A minibinder against a mycobacterial enoyl-CoA hydratase-related protein

The target, an enoyl-CoA hydratase-related protein from Mycobacteriaceae, had the sequence MTESEFVSVRTAPEHPGIGTIALSRPPTNALTRQMYRELAQAAAEVSERDDIRVVIVYGGHEIFCTGDDLAELAELSADEMARSAGDRQAALTAVAELAKPTIAAITGYALGSGLELALAADWRVAGDNVKVGSPEILAGMIPGGGGTVRC

The starting binder, 68 residues long, had the sequence GEYRLFITVVDGKLIVTVQDPDGNRTEEEFPDPKEITSEVLSAPFPLDDDEDLELLAAAVAVIRILVS

Predicted complex (target, then binder):
Amino acid sequence: MTESEFVSVRTAPEHPGIGTIALSRPPTNALTRQMYRELAQAAAEVSERDDIRVVIVYGGHEIFCTGDDLAELAELSADEMARSAGDRQAALTAVAELAKPTIAAITGYALGSGLELALAADWRVAGDNVKVGSPEILAGMIPGGGGTVRC
Amino acid sequence: GEYRLFITVVDGKLIVTVQDPDGNRTEEEFPDPKEITSEVLSAPFPLDDDEDLELLAAAVAVIRILVS
């Protein structure tokens, strides 16, 4: 499946070498099971494309991603929930393990699994409209990495 | 380890947090995000690697998008 509904790979001649994994599921880019599968497919595509050397993960100028789609989760059976957790883990791992340098371009909110996605990137750039998460969390300040530092 | 960068725009200023390979963190403030360049962003560490240069160029592009 080379085309996707909510997660796409975009390139522009103006920025050679840059491939963007774009989340587009209004209003909040909330992650469904389908989006997790599409995200993993996008990660595979950017990994395989020789014209892409650097990867940006982006949700648009309003919002990055608020996490799992709660309406979908409320409707899942136990089996579906287990498969959804598997799809989520596979997608986040695929981004975290990209061999190409990856930047999360963060706007608005990055919550729950959306925050985990932002943290999967190597670098993070947060716009001035970011309303959630301390800078320490977005900087990847996890205990065991050298102590606590404030922005 | 490796260098880690986190970059924010707060009140029209660019705030760059750099974590060195030993886990030490520093914070640099730049007054005009619209004038940021790869050379300015690279100040906390050397720019010898082609991969780092591409990543810094992509970071500048992202900053320009986010502050527009």

The site centred on the target strand running from Trp123 to Ala126. The binder's first strand paired with it through backbone hydrogen bonds, and the binder's second helix covered an adjoining, largely nonpolar surface that included the target's Ile18, Val54, Ile56 and Pro101. All structures and outcomes here are a model's predictions rather than measurements, and real binding may differ.

In the first round, Phe6Lys was disfavored by the calculation. The binder's phenylalanine had rested against the target's Arg124, Ala126, Pro135, Leu138 and Ala139, whereas the lysine variant could not be placed reliably. A positive charge probably suited this mostly nonpolar patch beside an arginine poorly.

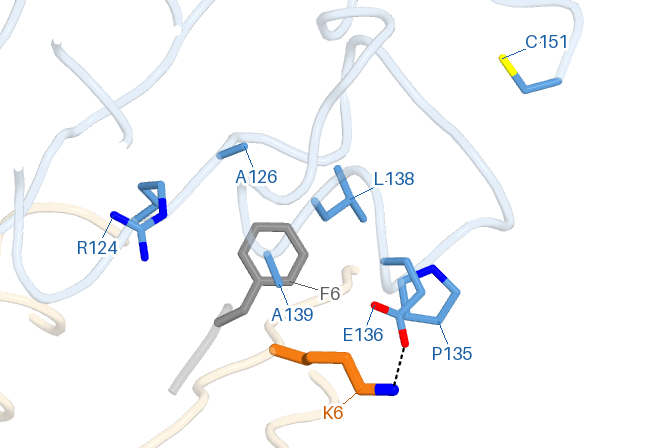
Phe6Lys near the target's Arg124, Pro135, Leu138 and Ala139, with the old side chain gray, the new one orange and target residues blue. These views use one predicted model apiece and draw its polar contacts as dashes; the text goes by what most predictions agree on, which may be fewer bonds.

Thr8Ile was strongly favored and became the running best. Threonine had only grazed the target's Ala126, but isoleucine reached Pro135, and the binder's Val9 gained a backbone hydrogen bond to the target's Asp128. A larger hydrocarbon side chain seems to have suited the proline ring and helped extend the strand pairing.

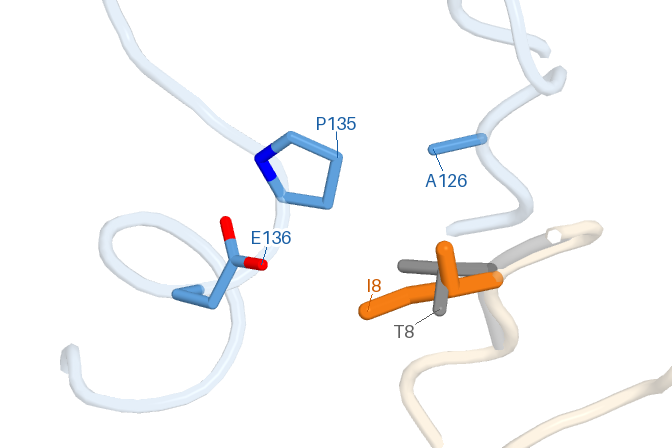
Thr8Ile beside the target's Ala126, Pro135 and Glu136.

The calculation disfavored Val9His. Histidine kept valine's backbone bonds to the target's Ala126 and Asp128 and added contact with Gly127 and Asp128. Elsewhere, the binder's Phe6 lost the target's Pro135, and the binder's Arg4 came near the like-charged Arg124, changes that may have outweighed the gains.

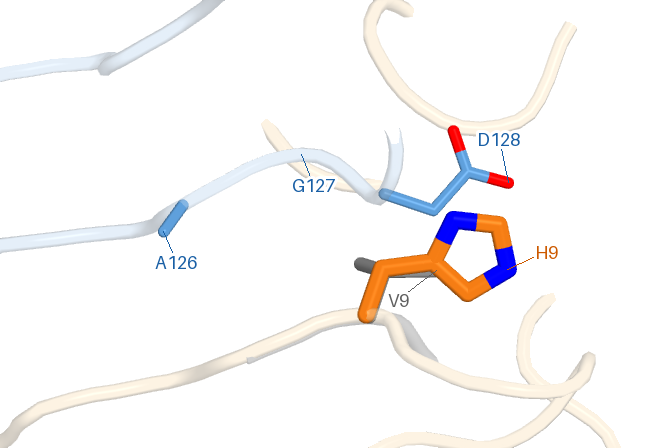
Val9His with the target's Ala126, Gly127 and Asp128.

Gly1Lys was favored and joined Thr8Ile in the running best. Neither residue made lasting contact with the target. The binder's Val9 gained the target's Gly127 while its Leu55 lost Ile103, but these small shifts did not explain the improvement.

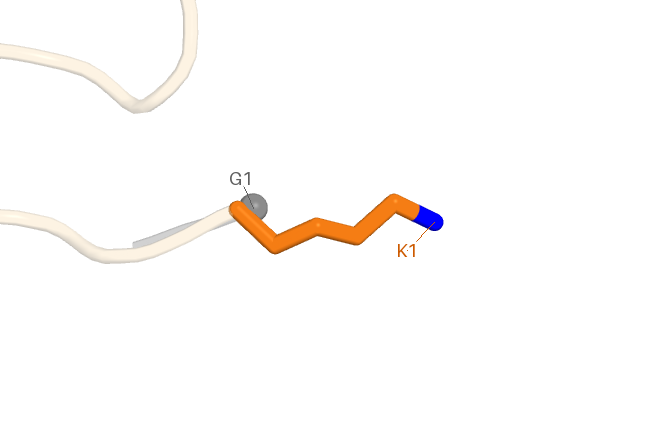
Gly1Lys, with no target residue near enough to be drawn.

Ala59Ser made little difference and was not kept. Alanine had lain against the target's Trp123, while serine only brushed Ile103, Trp123 and Val125, and the binder's Arg25 lost a hydrogen bond to the backbone of the target's Ala139. Serine's small size may have made its polarity tolerable.

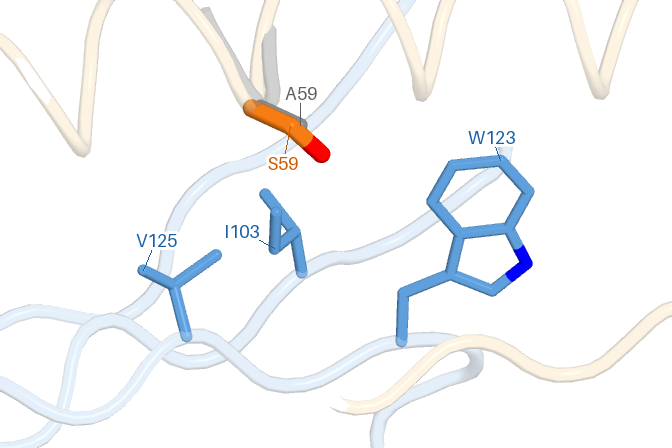
Ala59Ser among the target's Ile103, Trp123 and Val125.

Leu66Val was strongly disfavored. Leucine had met the target's Val125 and Gly127; valine kept Gly127 but exchanged Val125 for Thr107. The shorter side chain probably could not cover the same nonpolar surface, and its branching close to the backbone is also less suited to a helix.

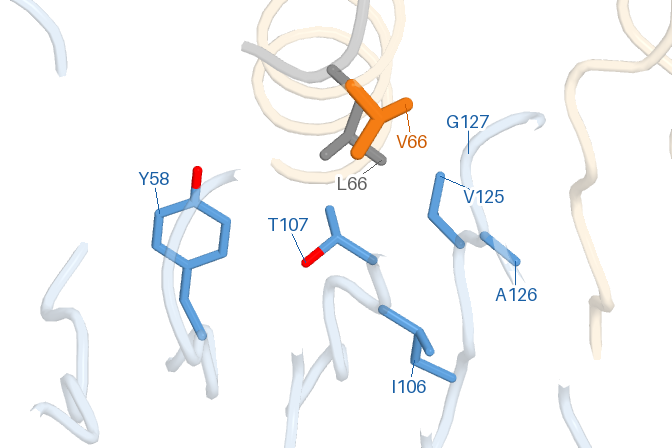
Leu66Val near the target's Thr107, Val125 and Gly127.

The next round, Leu5Lys, was also heavily disfavored. Leucine had leaned on the target's Trp123 while its backbone bonded to Arg124. With lysine the model found no dependable arrangement of the complex, which suggested that a charge was hard to accommodate at this point in the paired strand.

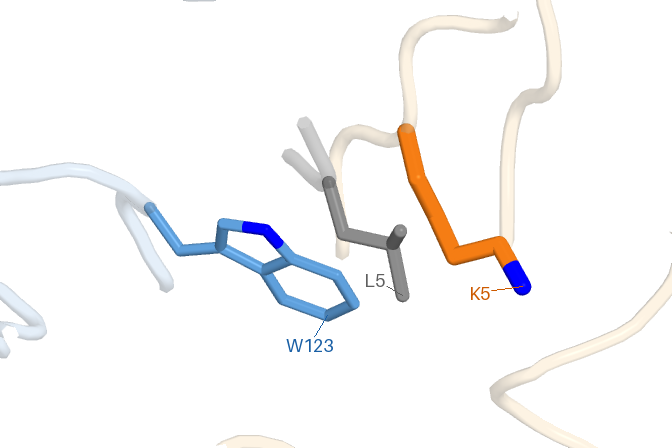
Leu5Lys beside the target's Trp123.

Glu51Phe was disfavored by the calculation. Glutamate had touched the target's Pro101, and phenylalanine spread onto Lys100 and Asp122 as well. The added contact brought no benefit, perhaps because a bulky nonpolar ring was a poor partner for these charged neighbors.

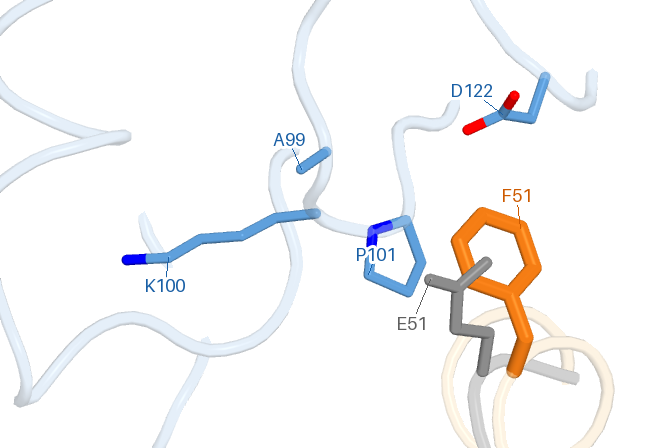
Glu51Phe with the target's Lys100, Pro101 and Asp122.

The calculation strongly disfavored Leu47Ser. This binder loop leucine had only skimmed the target's Trp123; serine made no persistent contact, and the binder's Phe45 now met the tryptophan. So light a contact hardly explained the large penalty, and the leucine may also have supported the binder's own fold.

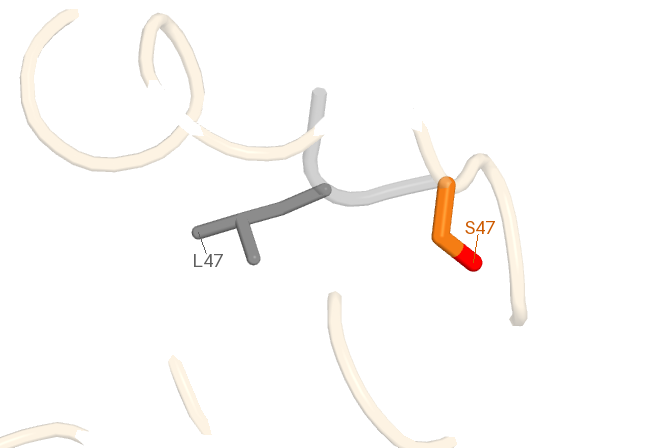
Leu47Ser, with the old binder laid onto the new pose and no target residue close enough to show.

Ala61Asn was likewise disfavored by a wide margin. Alanine had lightly touched the target's His15 and Ile18, whereas asparagine held no stable contact and the binder took up a different pose. A polar amide was probably costly to bury next to the isoleucine.

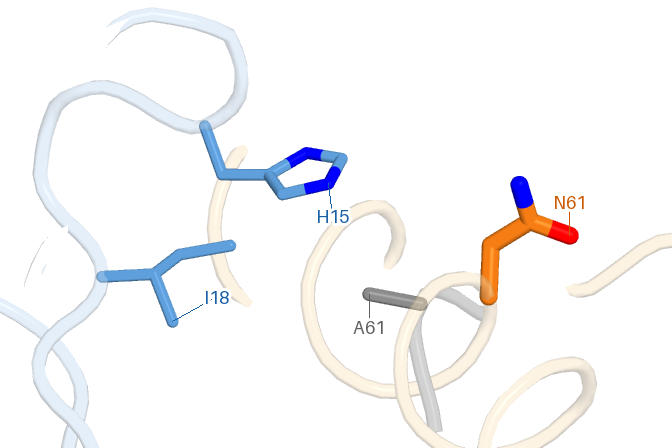
Ala61Asn near the target's His15 and Ile18.

Ile8Lys was strongly disfavored. Lysine lay against the target's Ala126 instead of Pro135. The binder's Phe6 also lost the target's Leu138 and Ala139, and its Tyr3 lost a backbone hydrogen bond involving Trp123. With the earlier threonine result, this pointed to a preference for nonpolar bulk at position 8.

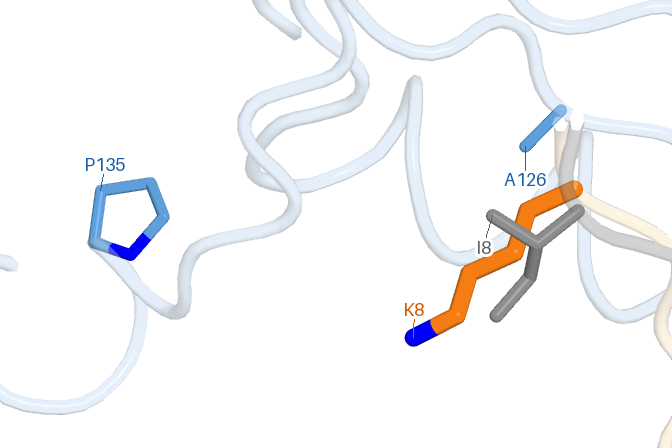
Ile8Lys beside the target's Ala126 and Pro135.

Ile7Val, the removal of a single carbon, was sharply disfavored. Valine retained the backbone bonds to the target's Arg124 and Ala126 and the contact with Val125. However, the binder's Val9 lost its contact with Gly127 and its backbone bond to Asp128, so isoleucine's extra bulk may have helped seat the end of the strand.

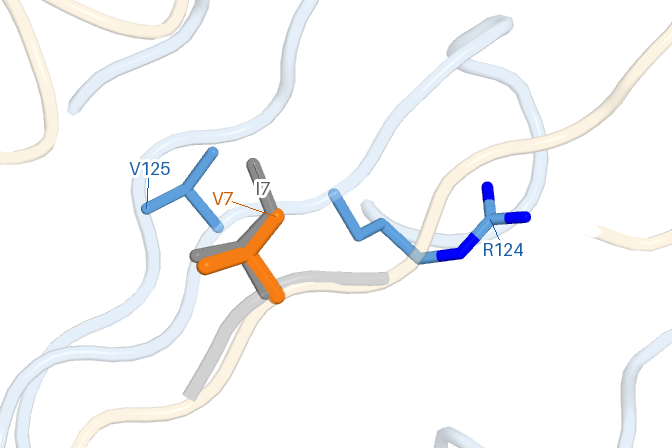
Ile7Val against the target's Arg124 and Val125.

The calculation favored Ala61Val, which was carried into the running best. Where alanine had scarcely reached the target's His15 and Ile18, valine sat firmly against both. Given the asparagine result, the gain probably came from filling the space with a side chain that was nonpolar as well as larger.

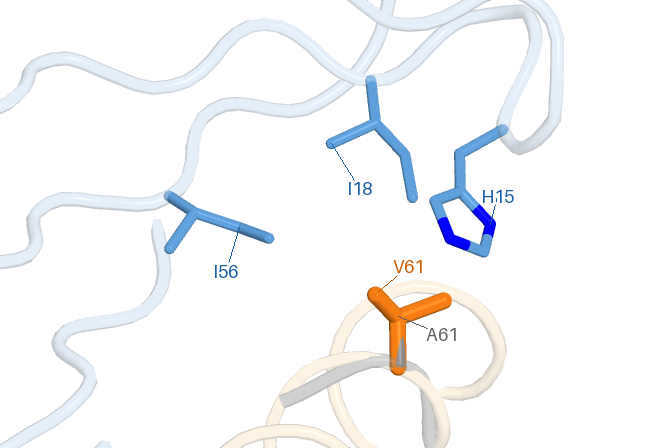
Ala61Val with the target's His15, Ile18 and Ile56.

Leu5Ala was essentially neutral, and leucine stayed. Alanine preserved both the contact with the target's Trp123 and the backbone bond to Arg124. The earlier penalty for lysine therefore seemed to reflect the arrival of a long, charged side chain more than the loss of leucine.

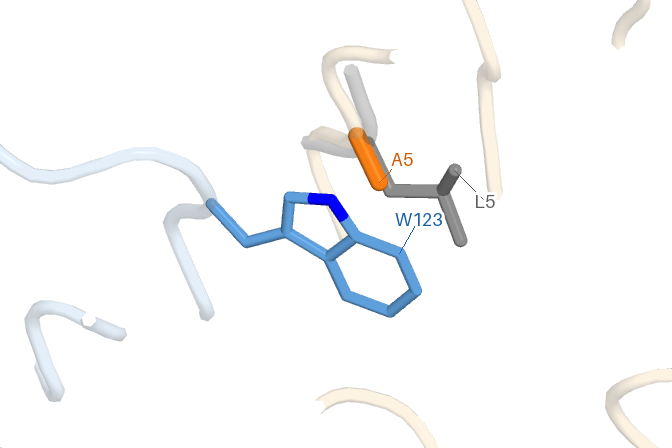
Leu5Ala next to the target's Trp123.

Asp52Leu was strongly disfavored, although leucine pressed against the target's Trp123, which aspartate had only grazed. The binder's Arg4, Glu54 and Leu55 lost their respective contacts with the target's Asp122, Val54 and Thr102. Making room for leucine beside the tryptophan may have disturbed the surrounding fit.

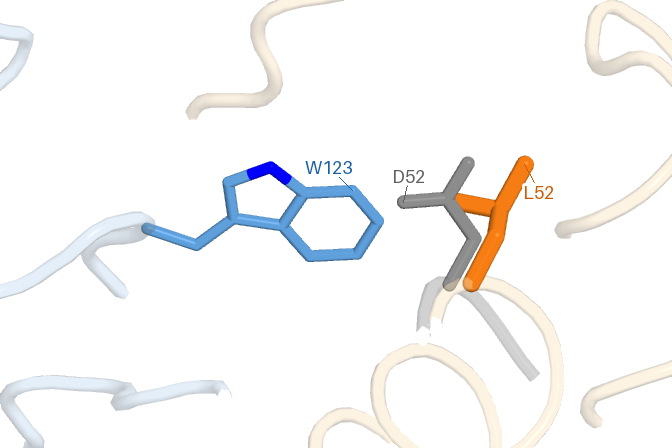
Asp52Leu beside the target's Trp123.

The calculation weighed heavily against Ile65Glu. Isoleucine had rested on the target's Tyr58, but glutamate found no lasting partner. The pose shifted, and the binder's Tyr3 and Leu5 lost their backbone bonds to the target strand. Replacing a nonpolar contact with a charge apparently unsettled the wider interface.

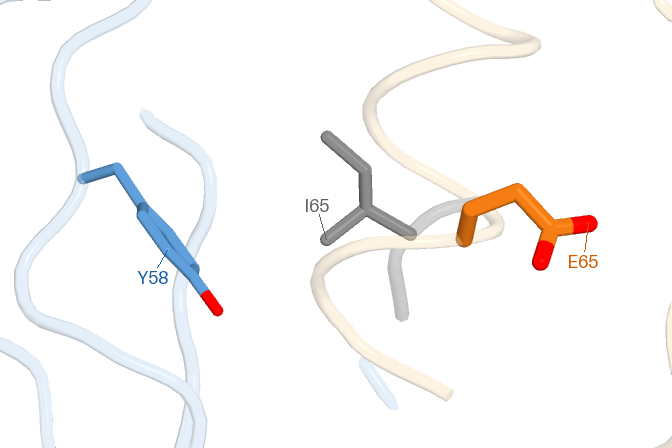
Ile65Glu near the target's Tyr58.

Glu54Asn left the outcome about the same and was not adopted. Asparagine kept contact with the target's Val54 but gave up glutamate's salt bridge to Arg53. That ion pair may have contributed little, or new contacts from the binder's Leu55 and Ala58 to the target's Val54 and Ile56 may have compensated.

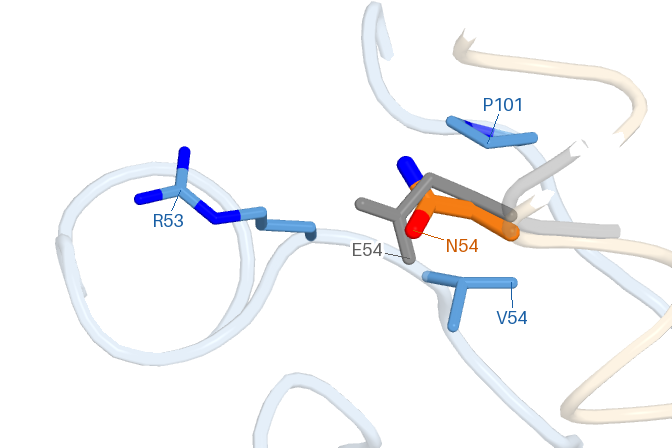
Glu54Asn with the target's Arg53, Val54 and Pro101.

Glu51Ala was neither favored nor disfavored, and glutamate was retained. Alanine touched the target's Pro101 just as glutamate had. The charge thus appeared dispensable, and the earlier penalty for phenylalanine was more plausibly due to its ring.

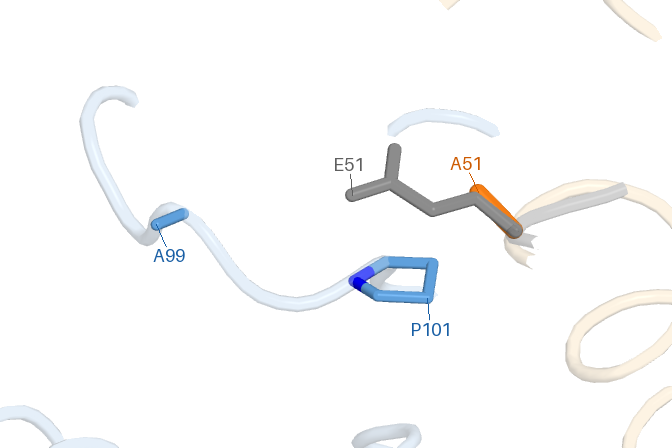
Glu51Ala beside the target's Ala99 and Pro101.

The best design overall carried Gly1Lys + Thr8Ile + Ala61Val. The calculation strongly favored it over the start and predicted its interface with confidence. Its sequence was KEYRLFIIVVDGKLIVTVQDPDGNRTEEEFPDPKEITSEVLSAPFPLDDDEDLELLAAAVVVIRILVS

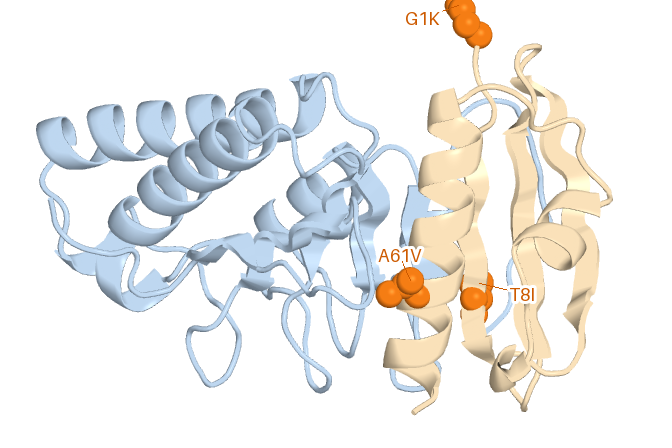
The final complex, with the target pale blue, the binder pale orange and the side chains that differ from the start as orange spheres.

For this target, the predictions favored a binder strand paired along Arg124, Ala126 and Asp128 and lined with nonpolar side chains. These were the binder's Phe6 against the patch around Leu138 and Ala139, the full bulk of Ile7 over Val125, and Ile8 toward Pro135. Binder position 5 accepted leucine or alanine beside the target's Trp123, and valine was preferred to histidine at position 9.

On the binder's helix, the predictions favored Val61 against the target's His15 and Ile18, Ile65 against Tyr58, and Leu66 against Val125. They also favored keeping the binder's Leu47 and Asp52 near the target's Trp123 and, for no evident reason, lysine at position 1. Binder positions 51, 54 and 59 tolerated alanine, asparagine and serine, respectively. The changes to avoid were lysine at 5, 6 or 8, polar or charged residues at 47, 61 or 65, shortening at 7 or 66, and nonpolar bulk at 51 or 52. Added contact alone was no guarantee of better predicted binding.